# Nanobody swaps against RraA

The target is Regulator of RNase E activity RraA, from unclassified Bosea.

Target sequence: MNTQNLPSRPGPITVCAQLGDAARVMPPYLQFQTQPKRYRGRVATLSVFGGNRALDDALRNVCQDRVVVIDAQSQTLTSFFGQAQLGHALAGKVRAIVLFGAICGPSKLKEAVIPIIAMGITPRMAPSGSGTLIRHHFMTEIGPIQDEGPDNGQPGDYIVGSENGHVICKTTDYARVFGQNAL

Starting nanobody, numbered sequentially: QVQLQESGGGLVQAGGSLRLSCAVSGSINDGLDFDWYRQAPGKQRELVASLFYIDYTEYADSVKGRFTITRDNAKNTVYLQMNSLKPEDTAVYYCHAEDLKTSDDDNWNDYWGQGTQVTVSS

Predicted complex (target, then binder):
Amino acid sequence: MNTQNLPSRPGPITVCAQLGDAARVMPPYLQFQTQPKRYRGRVATLSVFGGNRALDDALRNVCQDRVVVIDAQSQTLTSFFGQAQLGHALAGKVRAIVLFGAICGPSKLKEAVIPIIAMGITPRMAPSGSGTLIRHHFMTEIGPIQDEGPDNGQPGDYIVGSENGHVICKTTDYARVFGQNAL
Amino acid sequence: QVQLQESGGGLVQAGGSLRLSCAVSGSINDGLDFDWYRQAPGKQRELVASLFYIDYTEYADSVKGRFTITRDNAKNTVYLQMNSLKPEDTAVYYCHAEDLKTSDDDNWNDYWGQGTQVTVSS
């Protein structure tokens, strides 16, 4: 490598090139809903069932400095993520949101300072309720997406995204190839 | 367009302190992450401290407990407070800003300062 121009933190094209099959390209239907065009970080995973009260609590309290991947079971006609959820995510110091589902109220969310990636937009917001579970993984068509295990020593996934695409890999593979300081 | 200008480097005795400043043209709140890097002669540039726009901080193991990265939004300035300095801290220190609104594939072409020399004598 040329030491004068060594990249500190790679984007998704570089991650794919260097990790090969260890990098998994996330589905193209996931699209930026906000102006920030890149993000990276360790993953936290949440599953939403029926309501968003527990989601709000989790975003605020247990997702600090994480890219939060939200499994709304690809529901696009009812949303679990709107302006209130953005408020909780910002207060919780969430790094970015990747939603397998739709957002509600895009005019308010477009100005968000964190990236929000989702499948689309719907005018229907889910009712308040306690249906969210904190999960350490969920399955997608590209395989499991996992956060760091609660018993330490089980590394989770790392995600890198930009306008060039969204890539997930094991945090340990990322650190092995790009160095611990690239995290 | 963001420009970064470091200051505050110099010569200091081991055990002493310095505070580096990084003056930022433009608003610090515009989705910027800030880093301090350093490069000693003959060594690769290394990450020292990071300040994410969400006010989360991280430090290299070699400086934890001794260095603190902060920002002052009213002055558009990012600081690196360096305490209990050691000869191995001798390096050129660079301020770096990562702009989340760009689509570059990596952060090497983001905003860099020109660097400020820190020399720690025995």

Every structure and binding effect described here is computed, and none has been measured.

## Step 1: D35→S, Y53→R, E98→K, D105→Q

What follows when the binder loses three acids and gains two bases?

Prediction: The modelled interface deteriorates sharply, leaving no reliable pose. D35 had formed a salt bridge with target R9, and E98 with target R9, R38 and R40, so lost charge pairing is a plausible cause. Y53 had rested against target V113 and I114, and D105 against target G11 and P12.

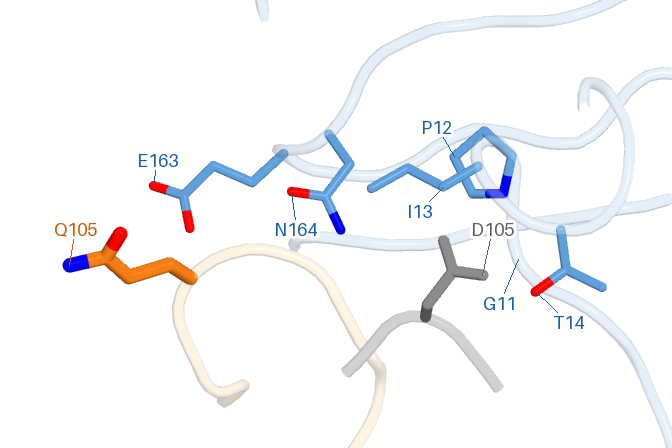
D105→Q near target G11–T14, overlaid on the parent pose, with the old side chain gray, the new one orange and target residues blue. The close-ups each come from a single predicted structure, whose polar contacts are dashed; some don't hold up in repeat predictions, and the text doesn't count them.

## Step 2: D35→N, D104→W, D105→W

How do an amide and two tryptophans compare with three aspartates?

Prediction: The swaps are computed to be strongly unfavorable, and placement becomes uncertain. Asparagine cannot reproduce D35's salt bridge with target R9. The large rings may also crowd CDR3, where D104 and D105 had hydrogen-bonded through their backbones to target R38 and G11, respectively.

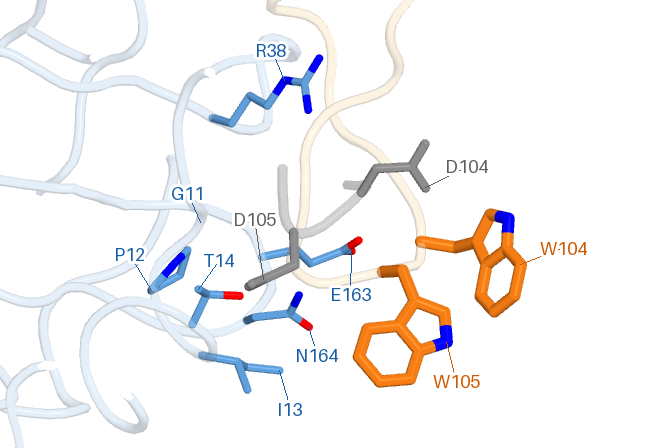
D104→W and D105→W near target G11–T14 and R38, overlaid on the parent pose.

## Step 3: F52→L, I54→S, S103→P, D105→F

What comes of shrinking two CDR2 side chains while adding rings to CDR3?

Prediction: This variant is predicted to bind far more weakly, with no dependable pose. F52 and I54 had leaned on target R95 and K93, while S103 only grazed target E163 and N164. Reduced packing, a stiffer loop or the loss of D105 could each contribute.

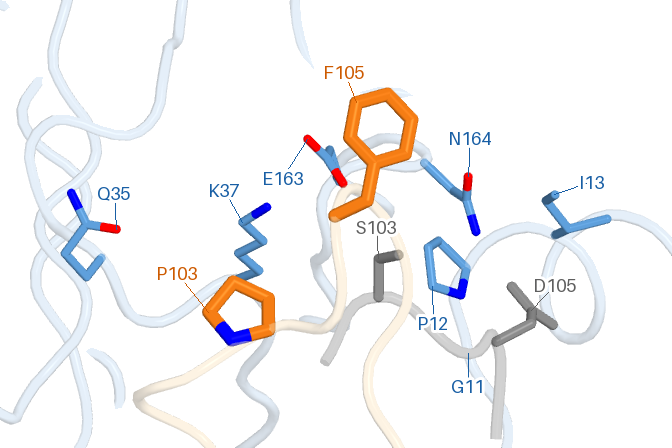
D105→F and S103→P near target G11–I13, K37 and E163, overlaid on the parent pose.

## Step 4: L100→F, D105→E, D106→I

How does CDR3 respond to these three larger side chains?

Prediction: They are predicted to be severely damaging, and no convincing pose emerges. In the parent sequence, all three positions make backbone hydrogen bonds, to target K37, G11 and R38 in turn. The added bulk may disturb that loop shape.

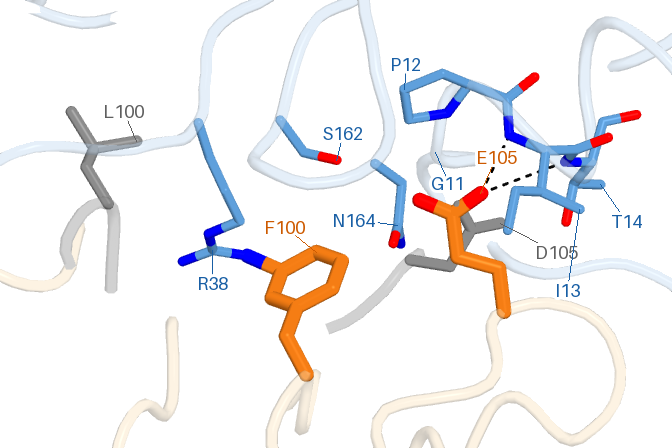
D105→E and L100→F near target G11–T14 and R38.

## Step 5: Y56→N, D99→N, D105→Y

What happens when CDR2 loses a tyrosine and CDR3 gains one?

Prediction: The modelled interface deteriorates greatly, and the pose is unresolved. Y56 had covered target Q64 and D65, whereas D99 hardly reached target R38. Asparagine offers less packing surface than Y56, and tyrosine may fit poorly beside target G11, but neither effect is isolated.

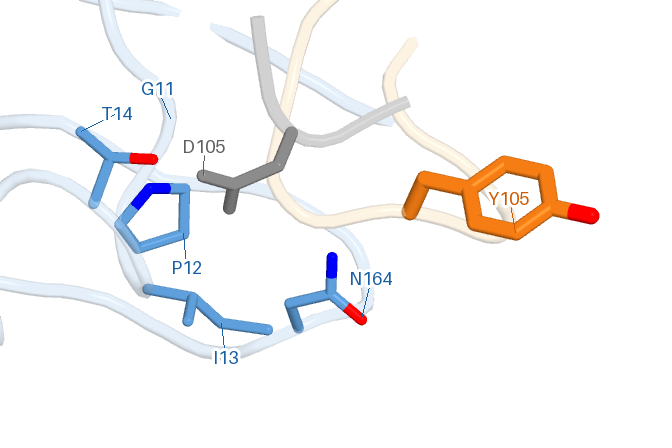
D105→Y near target G11–T14 and N164, overlaid on the parent pose.

## Step 6: I54→G, T102→D, D105→G

What is the effect of two glycines and a relocated acid?

Prediction: Binding is predicted to weaken, with no trustworthy pose. Glycine removes the side chains that met target K93 (I54) and P12 (D105), and may loosen both loops. T102 had only skimmed target K37 and R38.

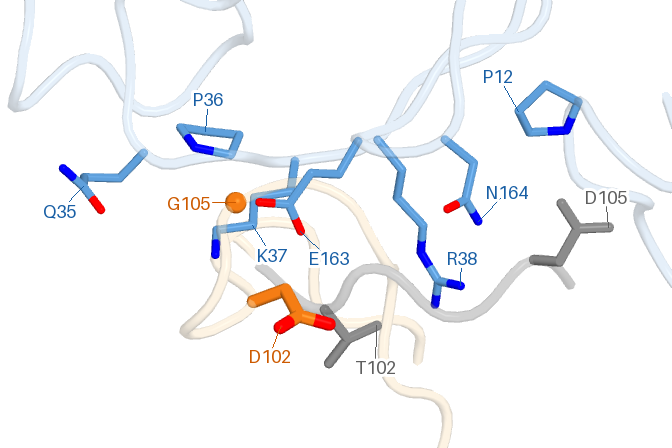
D105→G and T102→D near target P12, K37 and R38, overlaid on the parent pose.

## Step 7: I54→L, L100→W, D110→E

How do swaps that preserve hydrophobicity or charge fare?

Prediction: The combination is computed to be unfavorable, and its pose is uncertain. The original residues contacted target K93, K37 and R38, respectively. Altered shape or reach could upset those contacts, including D110's salt bridge.

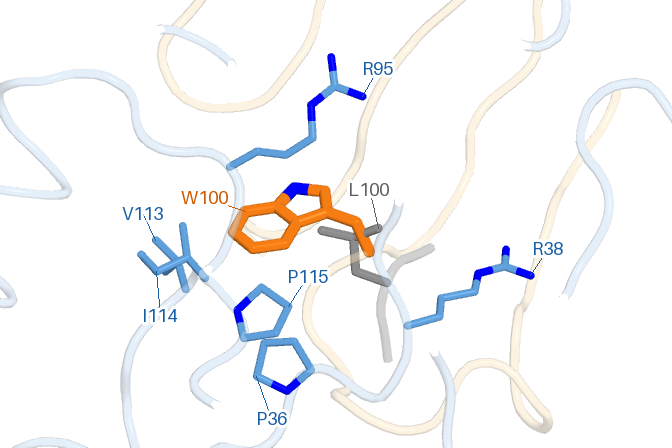
L100→W near target P36, R38 and R95, overlaid on the parent pose.

## Step 8: N107→R

What does arginine do at this CDR3 position?

Prediction: The nanobody is predicted to bind more weakly and has no well-defined pose. N107 had hydrogen-bonded to the backbone of target S8 and R9. A long, positive side chain probably suits this spot poorly, given target R9 beside it.

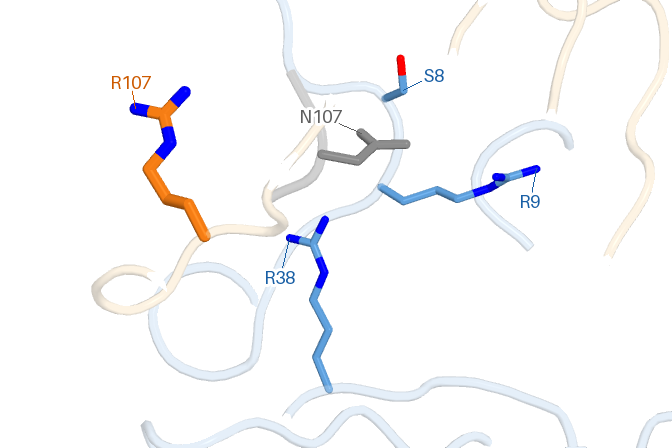
N107→R near target S8, R9 and R38, overlaid on the parent pose.

## Step 9: T102→D

How does this acid behave on its own near target K37 and R38?

Prediction: It is predicted to be damaging. D102 gains a backbone hydrogen bond to target R38 but no salt bridge, and S103 now meets target K37. Meanwhile D104 and D105 lose their backbone bonds, and framework Y37 stops packing against target S8. The losses apparently outweigh the gains.

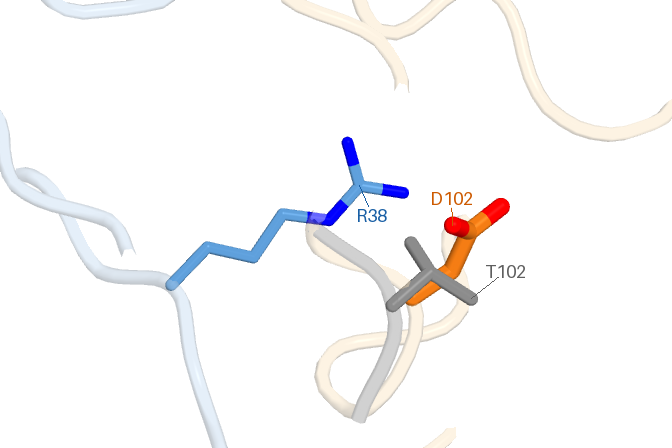
T102→D beside target R38.

## Step 10: E98→K, L100→I, D106→E

What results from one charge reversal and two conservative swaps in CDR3?

Prediction: The modelled interface deteriorates, with no credible pose. Lysine replaces an acid that paired with target R9, R38 and R40, making repulsion a likely contributor. The other swaps could disturb backbone bonds to target K37 and R38.

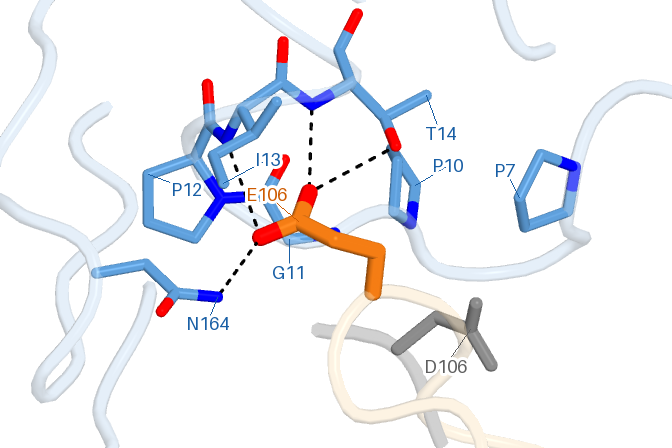
D106→E near target P7 and P10–T14.

## Step 11: G31→Y, F52→R, E58→K, D110→Q

What happens with two new bases in CDR2, a tyrosine in CDR1 and an amide in CDR3?

Prediction: This variant is predicted to bind far more tightly and becomes the parent sequence. E58 had faced the like charge of target D65; now K58 and R52 both form salt bridges with it, a plausible source of the gain. R52 still lies against target R95, despite their shared charge. Y31 adds contact with target P36, and Q110 trades a salt bridge with target R38 for contacts with target P7 and R9.

The pose shifts too: D33 pairs with target R95 and Y37 bonds to target N181, while D35 and S50 release target R9. No single swap can take the credit.

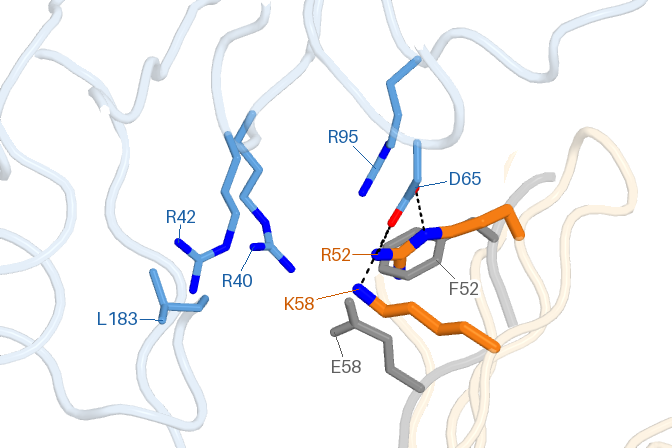
F52→R and E58→K near target R40, D65 and R95.

## Step 12: L100→K

How does lysine compare with a leucine that only brushes target R38 and R95?

Prediction: The swap is computed to be unfavorable. K100 also scarcely touches target R38, though nearby arginines may repel it. Elsewhere, Y53 gains packing with target V113 and Y37 loses its bond to target N181, so the contacts offer no clear explanation.

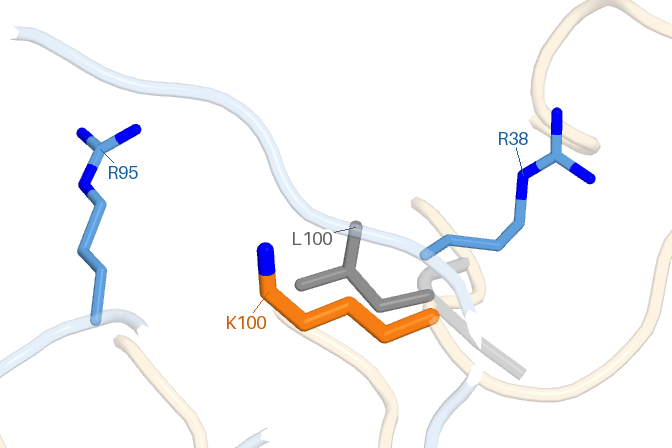
L100→K near target R38 and R95.

## Step 13: R52→L, Y53→N, Q110→E

What follows from smaller CDR2 residues and an acid at 110?

Prediction: Weaker binding is predicted. L52 still touches target R95 but cannot pair with target D65. N53 meets target I114 in place of Y53's hydrogen bond to target V113, and E110 bonds to target S8 instead of P7. I54 leaves target K93, and D55's new salt bridge there apparently does not compensate.

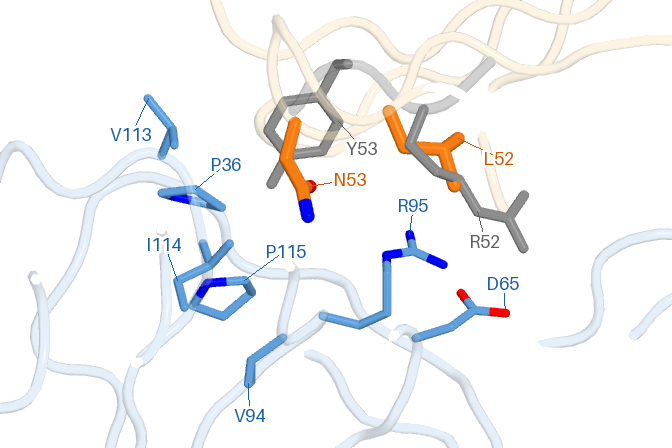
Y53→N and R52→L near target D65, R95, V113 and I114.

## Step 14: K101→A, D105→G, N107→D

How does CDR3 fare with two trimmed side chains and a new aspartate?

Prediction: The modelled interface improves, and these swaps join the parent sequence. K101 and D105 had only grazed target R38. A101 makes no lasting contact, but G105 bonds to that arginine through its backbone, and L100 now packs against it. D107 keeps the hydrogen bonds to target G11 and T14 and adds contact with target P10.

Less positive charge and a more flexible loop may help together. D105→G also appeared in step 6, so it guarantees no gain.

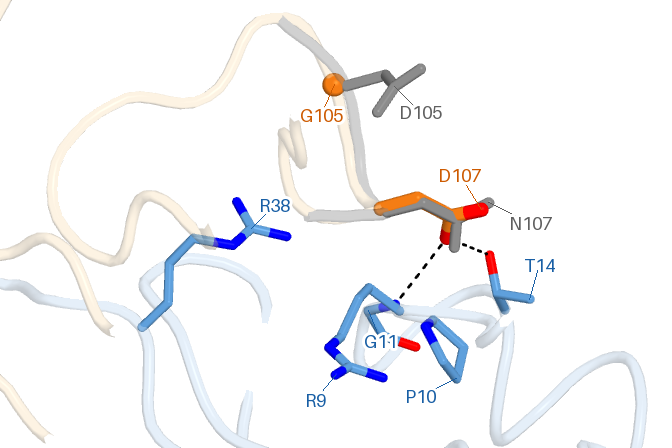
N107→D and D105→G near target P10, G11, T14 and R38.

## Step 15: R52→K, D55→Q, Y59→H, D106→S

What do three CDR2 swaps and a serine in CDR3 do?

Prediction: They are predicted to be highly damaging, and the pose moves. K52 keeps the charge but loses the salt bridge to target D65. S106 retains only a backbone bond to target R38, giving up D106's hydrogen bonds to target I13, T14 and N164. These losses are the likelier causes, since positions 55 and 59 have little or no target contact.

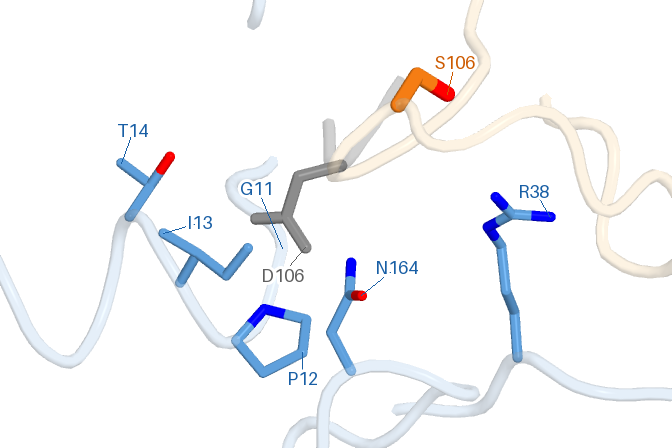
D106→S near target G11–T14, R38 and N164.

## Step 16: Y56→S

How does a small hydroxyl side chain compare with tyrosine in CDR2?

Prediction: The design is predicted to bind more weakly. S56 hydrogen-bonds to target D65 and still touches target K93, but loses the ring's packing on target Q64 and D65. K58's salt bridge also disappears. The broad ring seems more useful here than an added hydrogen bond.

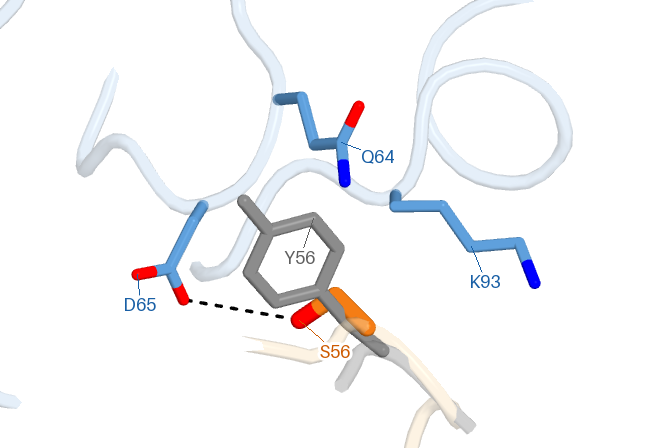
Y56→S near target Q64, D65 and K93.

## Step 17: W108→A

What happens when alanine replaces a CDR3 tryptophan lying against target R9, R38, Y39 and R40?

Prediction: The swap is predicted to be advantageous and is kept. A108 preserves the backbone bond to target R9 and packing with target R38, but sheds the other packing. Framework R45 gains a bond to target N181, as it also did in the unfavorable steps 15 and 16. The contacts therefore do not explain the gain; perhaps the ring crowded the loop.

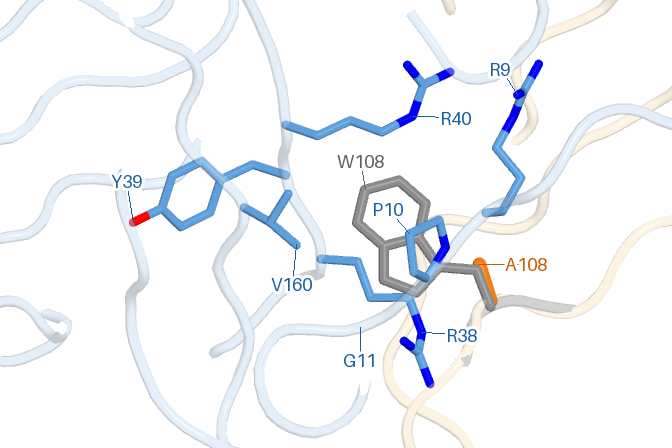
W108→A near target R9, R38, Y39 and R40.

## The overall best design

This design combines steps 11, 14 and 17. It has a confidently modelled interface and is predicted to bind far more tightly than the start.

Final sequence: QVQLQESGGGLVQAGGSLRLSCAVSGSINDYLDFDWYRQAPGKQRELVASLRYIDYTKYADSVKGRFTITRDNAKNTVYLQMNSLKPEDTAVYYCHAEDLATSDGDDANQYWGQGTQVTVSS

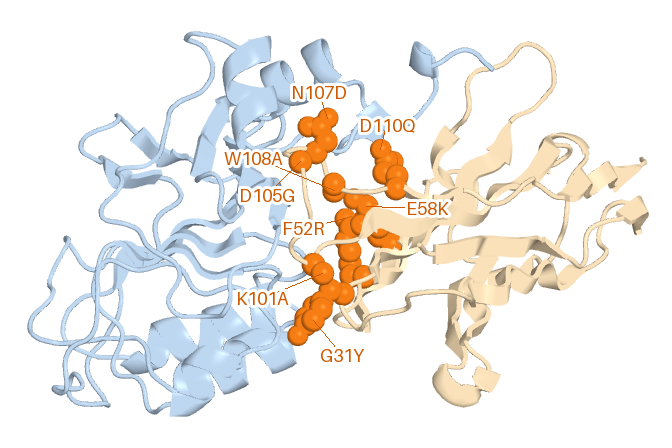
The final complex, with the target pale blue, the binder pale orange and changed side chains as orange spheres.

## What this target wants

The predictions favor binder acids facing the target's arginines: E98 with R9 and R40, and D33 with R95. Around target D65, they favor arginine at binder position 52 and a broad ring at 56. Lysine at 58 arrived with the large gain, although its salt bridge is absent from the final model.

In CDR3, the models favor aspartates at 106 and 107, bonding to the target's G11–T14 stretch, and small residues at 105 and 108, bonding through their backbones to target R38 and R9. Binder Y53 and I54 hold target V113 and K93, while Q110 and the framework hold the target's N-terminal segment.

The single swaps argue against lysine at 100, aspartate at 102, serine at 56 and, in the starting pose, arginine at 107. Reversing the charge at 98, shortening D106 and adding bulk at 105 also look unfavorable, though these appear only alongside other swaps.